Q: A loop glutamate on the target, a gamma-glutamylcyclotransferase family protein from Herbaspirillum, meets both a lysine and a tyrosine of a 65-residue minibinder.

The target is: MPKVFVYGSLKRGQSNAFMMEGAQFVAPARSVQCWRLVALPHYPALVREEGPCRITGEVWEVPETMMAELDRFEEVPVLYTRQEIEVELEGQEGRTADRLLMAHAYFMPTVLAAAGRELREGRWPA

The starting binder is: NEENMTPKEKKLEVLQRMIENLKKYLKDHPGGKLEKEAKELLKSVKELYKKYAASKDENIPVPAP

Computed backbone of the complex, before any changes:
């Protein structure tokens, strides 16, 4: 079952959390790599650039049919593209290696994200 | 004000800003490294804007992973 790393409005308690109905929350998580995160007027975007810190988010298990719905919701491939990244689950016991997994994450093309305000703490909302 | 905007209104605002930013990029970087990508994105984002502007559904969710 695909795993998705969400870092914006799909998170629990955020404005689009309802889109995750039918998926299974796994854990809070952070990206292993440091990425550039920006704030647009109403939501954030990851950019495929090195950033100042690891990104805070959540990992969910998502049915394959729902992945297609999320891609359509995220306007893949125009507004976002999806790639797998390594993430570390938080709040879990055990060795670091047992908390690492690959999850799909949505990235915005750099030229679209250029006017966004950088979130230097890697967290949205800030 | 943002709390009073519908999801459709938020989406249109984001798309409009992206259009404006792409136009500015192309003006400021003639023949730039990302020119082809920016032109293709501008066309695609304009089509998304038209699609959602014509929609009667005020609850189109704002994309935000």

What surrounds that glutamate?

A: It is target Glu75, which forms a salt bridge with binder Lys11 and a hydrogen bond with binder Tyr52. The binder's two helices cover target Tyr43, Val78, Leu79, Val111 and Leu112, while its tail reaches target Tyr7, Gly8 and Ser9. All structures and binding changes here are computed predictions, not observations.

Q: Is S44E worth pursuing for binding?

A: Not for binding, which is predicted to stay about the same. Serine and glutamate both touch target Val78 from the second helix, and the added charge finds no partner. The starting binder remains the parent, meaning the best design so far.

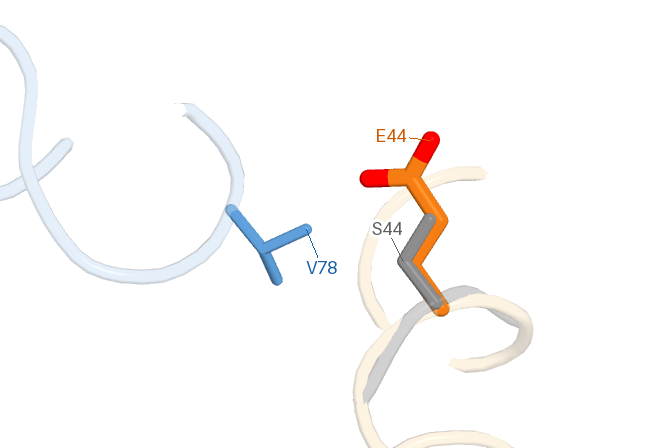
S44E beside target Val78, with the old side chain gray, the new one orange and the target blue. Only one of the repeated predictions is pictured each time, with dashes for its possible hydrogen bonds; the description keeps to bonds found in a majority of the models.

Q: Does the A64G design hold on as well as before?

A: Yes, and it is predicted to hold better, so it becomes the parent. This tail position keeps its backbone hydrogen bonds to target Ser9 and Glu74, while giving up alanine's packing against Ser9 and Tyr43. Glycine's freer backbone may make those bonds with less strain.

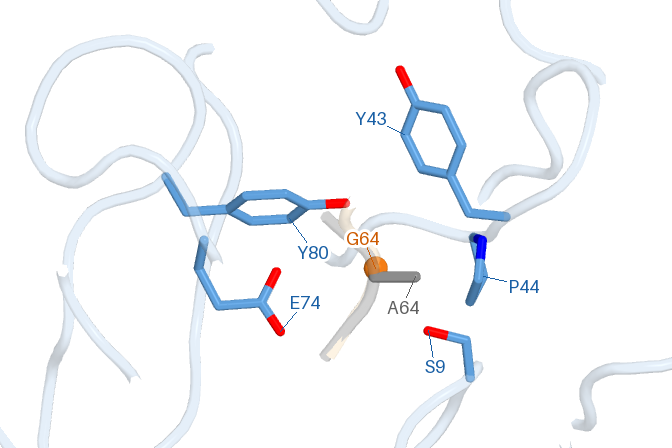
A64G among target Ser9, Tyr43 and Glu74.

Q: Is it true that L15K/G64S leaves binding unaffected?

A: No, predicted binding drops. In the first helix, Lys15 still touches target Leu79 and adds a salt bridge to Glu75. Binder Ser64 meets target Tyr43 and bonds to Ser9 through its side chain, but loses the backbone-to-backbone bond with Ser9. That exchange may be costly, though neither replacement is tested alone.

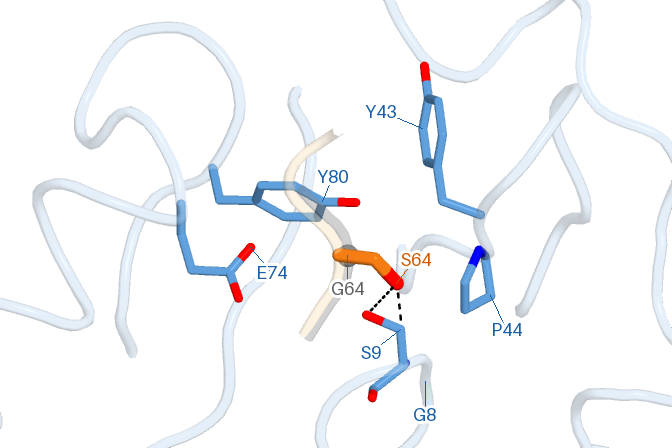
G64S among target Gly8, Ser9, Tyr43 and Glu74.

Q: If we make V14L/L41R, do we lose affinity?

A: No, modelled affinity is about level, and the parent stays. Leu14, in the first helix, meets target Tyr43 as valine does. In the second helix, Arg41 keeps target Pro109, trades Leu112 for Val111 and hydrogen-bonds to the backbone of Pro77 and Val78. Those bonds may only repay the cost of shedding water.

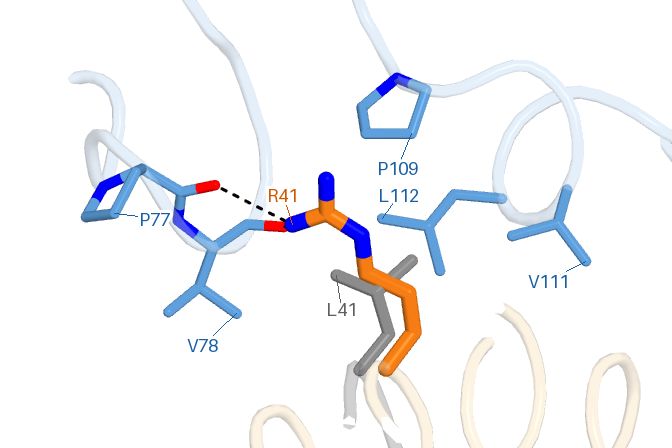
L41R near target Pro77, Val78, Pro109, Val111 and Leu112.

Q: How does E2F fare against the parent?

A: It fares better in the predictions and is carried forward. Glu2, in the binder's opening loop, only grazes target His42, whereas phenylalanine rests against it. An aromatic ring plausibly suits the flat histidine, even though binder Lys10 loses His42 and binder Met18 loses target Met108.

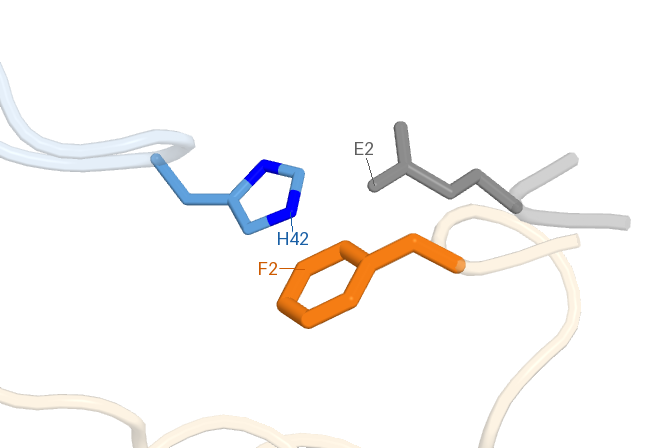
E2F beside target His42.

Q: Is V45I/V62I predicted to bind more strongly?

A: Yes, it is, and both replacements join the parent. In the second helix, Ile45 settles against target Leu79 and Leu112, which valine scarcely reaches. In the tail, Ile62 keeps the backbone hydrogen bond to target Asn16 but loses Tyr43. Fuller hydrophobic packing at binder position 45 is a possible reason, but the credit belongs to the pair.

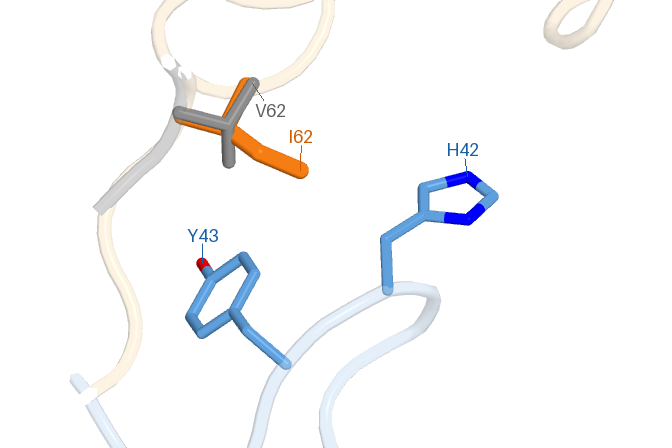
V62I near target His42 and Tyr43.

Q: Is S44A worth pursuing?

A: Not for predicted binding, which is essentially unchanged, so Ser44 stays. Alanine touches target Val78 just as serine and glutamate do, suggesting that this contact needs neither a hydroxyl nor a charge.

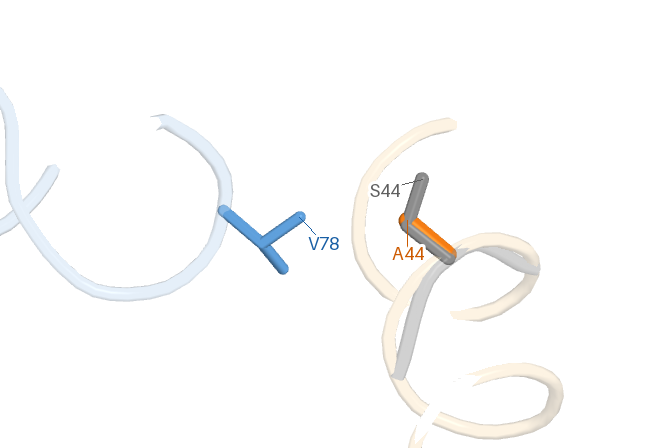
S44A beside target Val78.

Q: Does E37I/Y52T still hold the target as well?

A: No, it is expected to hold less well. Both second-helix positions lose steady contact: Glu37 touches target Val111 and Tyr52 bonds to target Glu75, while their replacements do neither. Threonine is probably too short to stand in for tyrosine, though the loss cannot be assigned to it alone.

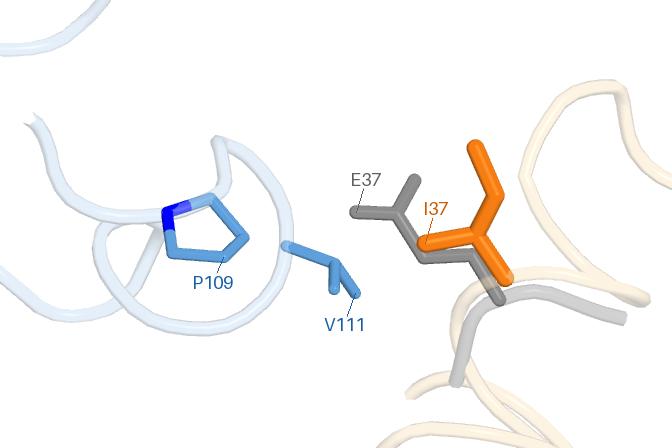
E37I near target Pro109 and Val111.

Q: Would L34F/I45V leave binding unaffected?

A: Yes, essentially, according to the prediction, and the parent stays. Phe34, in the loop between the helices, keeps target Val111 and adds Thr110. Binder Val45 loses target Leu112 and only brushes Val78 and Leu79. Either the effects cancel or neither replacement matters much.

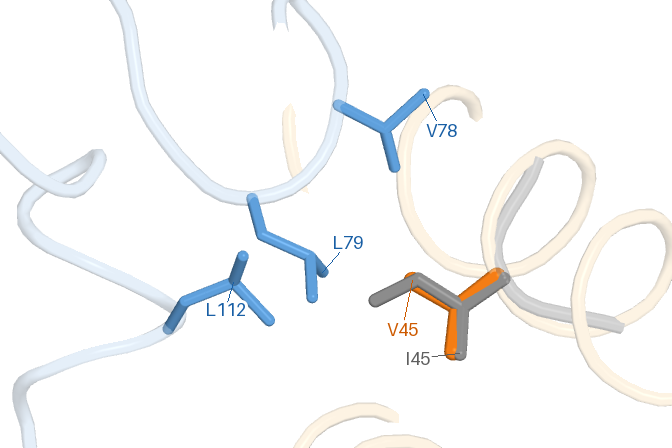
I45V near target Val78, Leu79 and Leu112.

Q: If we make E35D, do we lose affinity?

A: No, computed affinity is kept. Neither acid makes lasting contact with the target from this second-helix position, which probably explains why length matters little. Glu35 stays.

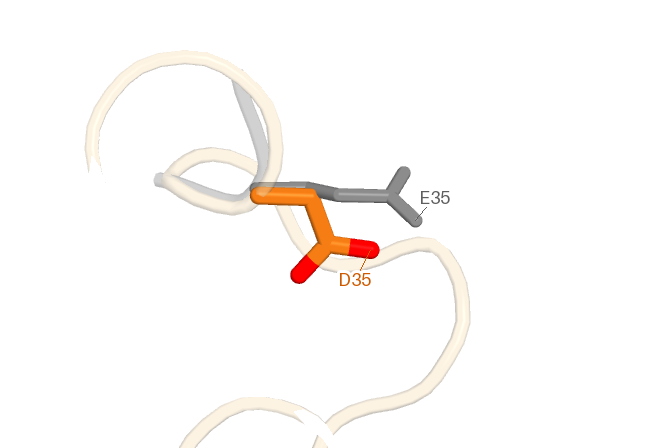
E35D, with no target residue close enough to draw.

Q: How does E13Q fare against the parent?

A: About equally, as modelled, so Glu13 stays. This first-helix residue hydrogen-bonds to target His42 in the starting binder, but has no steady contact in the parent, and glutamine makes none either.

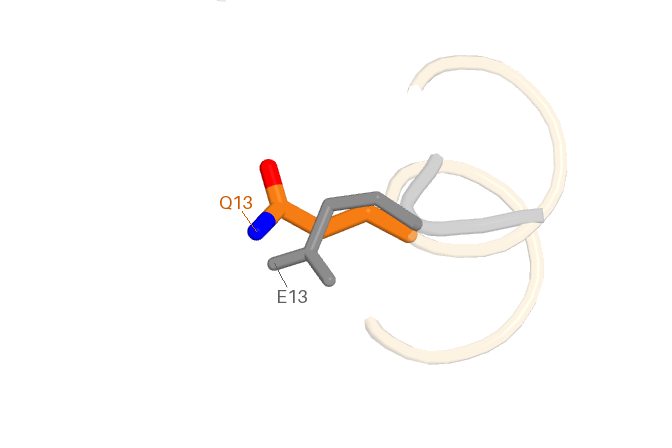
E13Q, with no target residue near enough to show.

Q: Is F2L/L41Y predicted to bind more strongly?

A: No, it is predicted to bind far more weakly. Leu2 still touches target His42, but without a ring. Binder Tyr41 keeps target Pro109 and trades Val78 for Val111 and Leu112. Elsewhere, binder Met18 loses target Tyr43 and binder Tyr25 loses Val111. The bulky tyrosine may displace the helices, the missing phenylalanine may matter, or both.

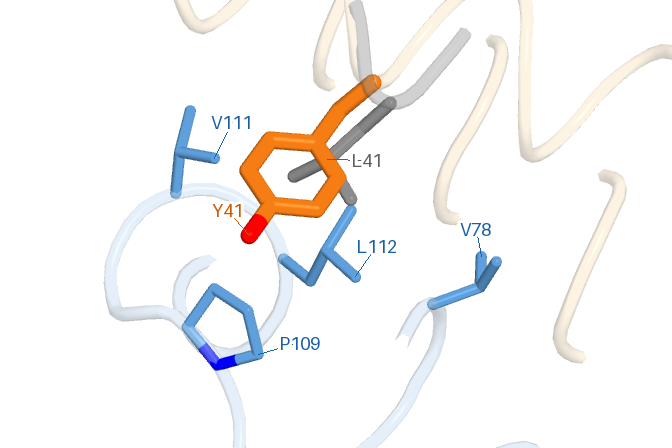
L41Y among target Val78, Pro109, Val111 and Leu112.

Q: Is V14W worth pursuing for binding?

A: No, its predicted binding is far worse. Val14 sits against target Tyr43, whereas tryptophan meets Leu79 instead. Binder Met18 also loses Tyr43, and binder Lys11 no longer lies snugly against target Glu75. Since leucine is tolerated here alongside L41R, the space seems to accept modest growth but not a double ring.

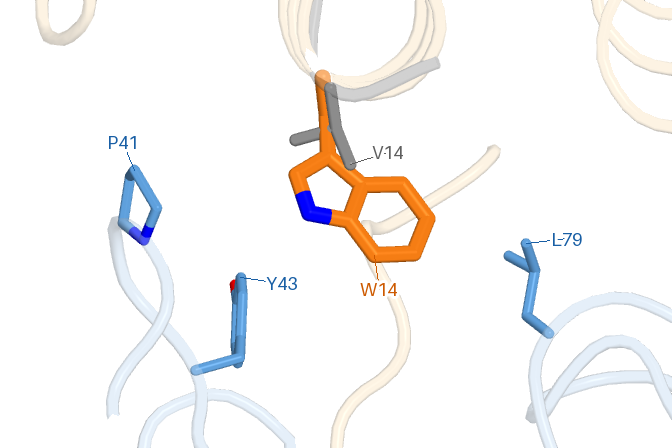
V14W among target Pro41, Tyr43 and Leu79.

Q: Does E37F/I45F hold on as well as the parent?

A: No, its modelled hold is far weaker. Phe37 keeps target Val111 and adds Pro109, while binder Phe45 keeps target Leu79 and Leu112 and adds Val78. These gains do not explain the result. The rings may crowd the interface, and binder Pro63 does shift from target Tyr80 to Leu79.

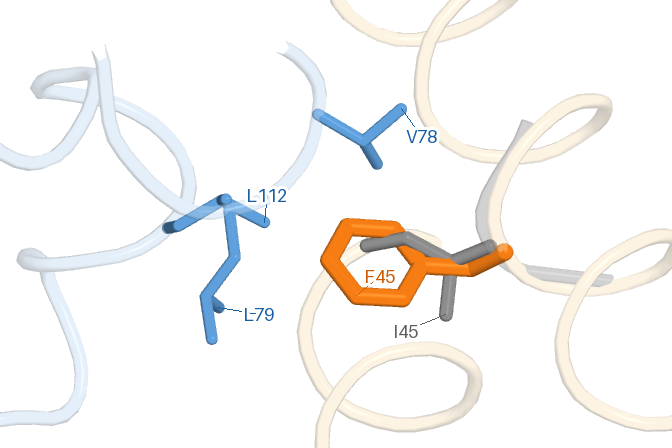
I45F among target Val78, Leu79 and Leu112.

Q: Is it true that L41G/I62Q makes no difference to binding?

A: No, binding is predicted to drop. Gly41 gives up leucine's contacts with target Val78 and Pro109, while binder Gln62 keeps the backbone bond to target Asn16. Binder Lys11 also loses its salt bridge to target Glu75. Glycine may leave a gap and loosen the helix, though glutamine could contribute too.

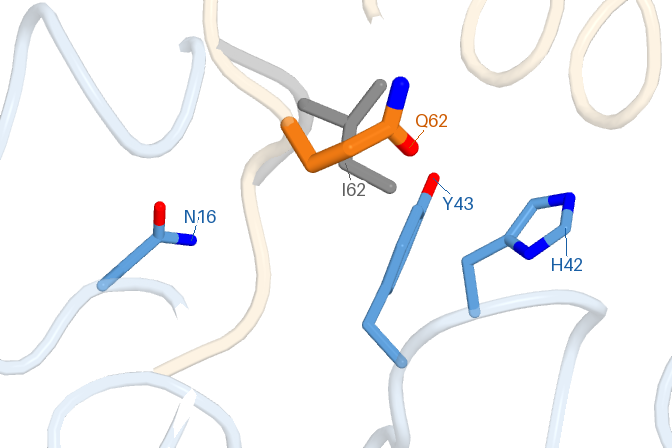
I62Q near target Asn16, His42 and Tyr43.

Q: Does E37N cost us affinity?

A: No, predicted affinity holds, and the parent stays. Asparagine only skims target Val111, where glutamate makes fuller contact, but binder Ala38 now touches that valine. The charge at binder position 37 appears dispensable.

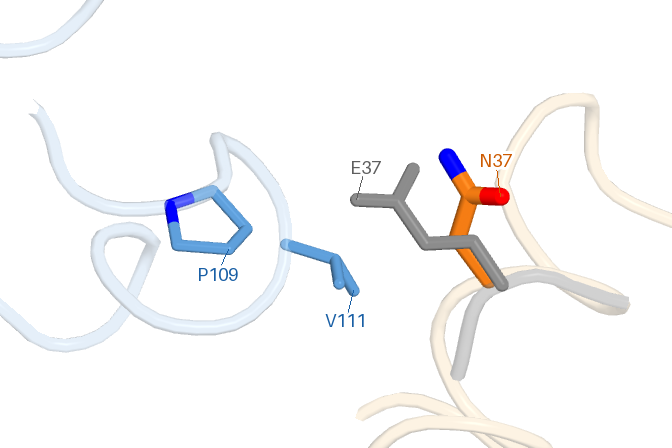
E37N near target Pro109 and Val111.

Q: Which design comes out best overall?

A: The one carrying E2F/V45I/V62I/A64G. It is predicted to bind far better than the starting binder, with a confidently modelled interface.

Its sequence is: NFENMTPKEKKLEVLQRMIENLKKYLKDHPGGKLEKEAKELLKSIKELYKKYAASKDENIPIPGP

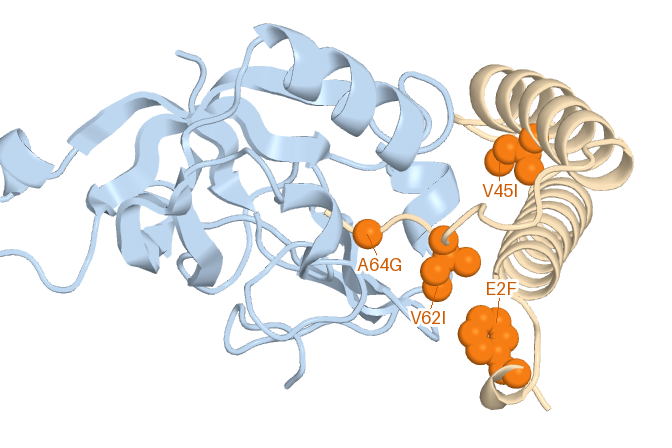
The whole final complex, with the target pale blue, the binder pale orange and side chains that differ from the start as orange spheres.

Q: What does this target want from a binder?

A: The predictions most clearly favor phenylalanine at binder position 2, against target His42, and glycine at position 64, whose backbone bonds to target Ser9 and Glu74, since each helps as a single replacement. The tail also uses its backbone elsewhere, with Ile62 bonding to target Asn16, and binder Pro65 to target Tyr7 and Gly8.

Along the helices, they favor moderately sized hydrophobic side chains. Binder Val14 and Met18 meet target Tyr43, while binder Leu41 and Ile45 cover target Val78, Leu79, Pro109 and Leu112, although the gain with Ile45 is shared with Ile62. The favored design also keeps Lys11 and Tyr52 as long polar partners for target Glu75. Binder positions 13, 35 and 44 tolerate the replacements tried.

The predictions argue against tryptophan at binder position 14. With less certainty, because the evidence comes from pairs, they also disfavor aromatic rings at 41 and 45, glycine at 41, threonine at 52 and serine at 64. Fit seems to matter more here than extra contact.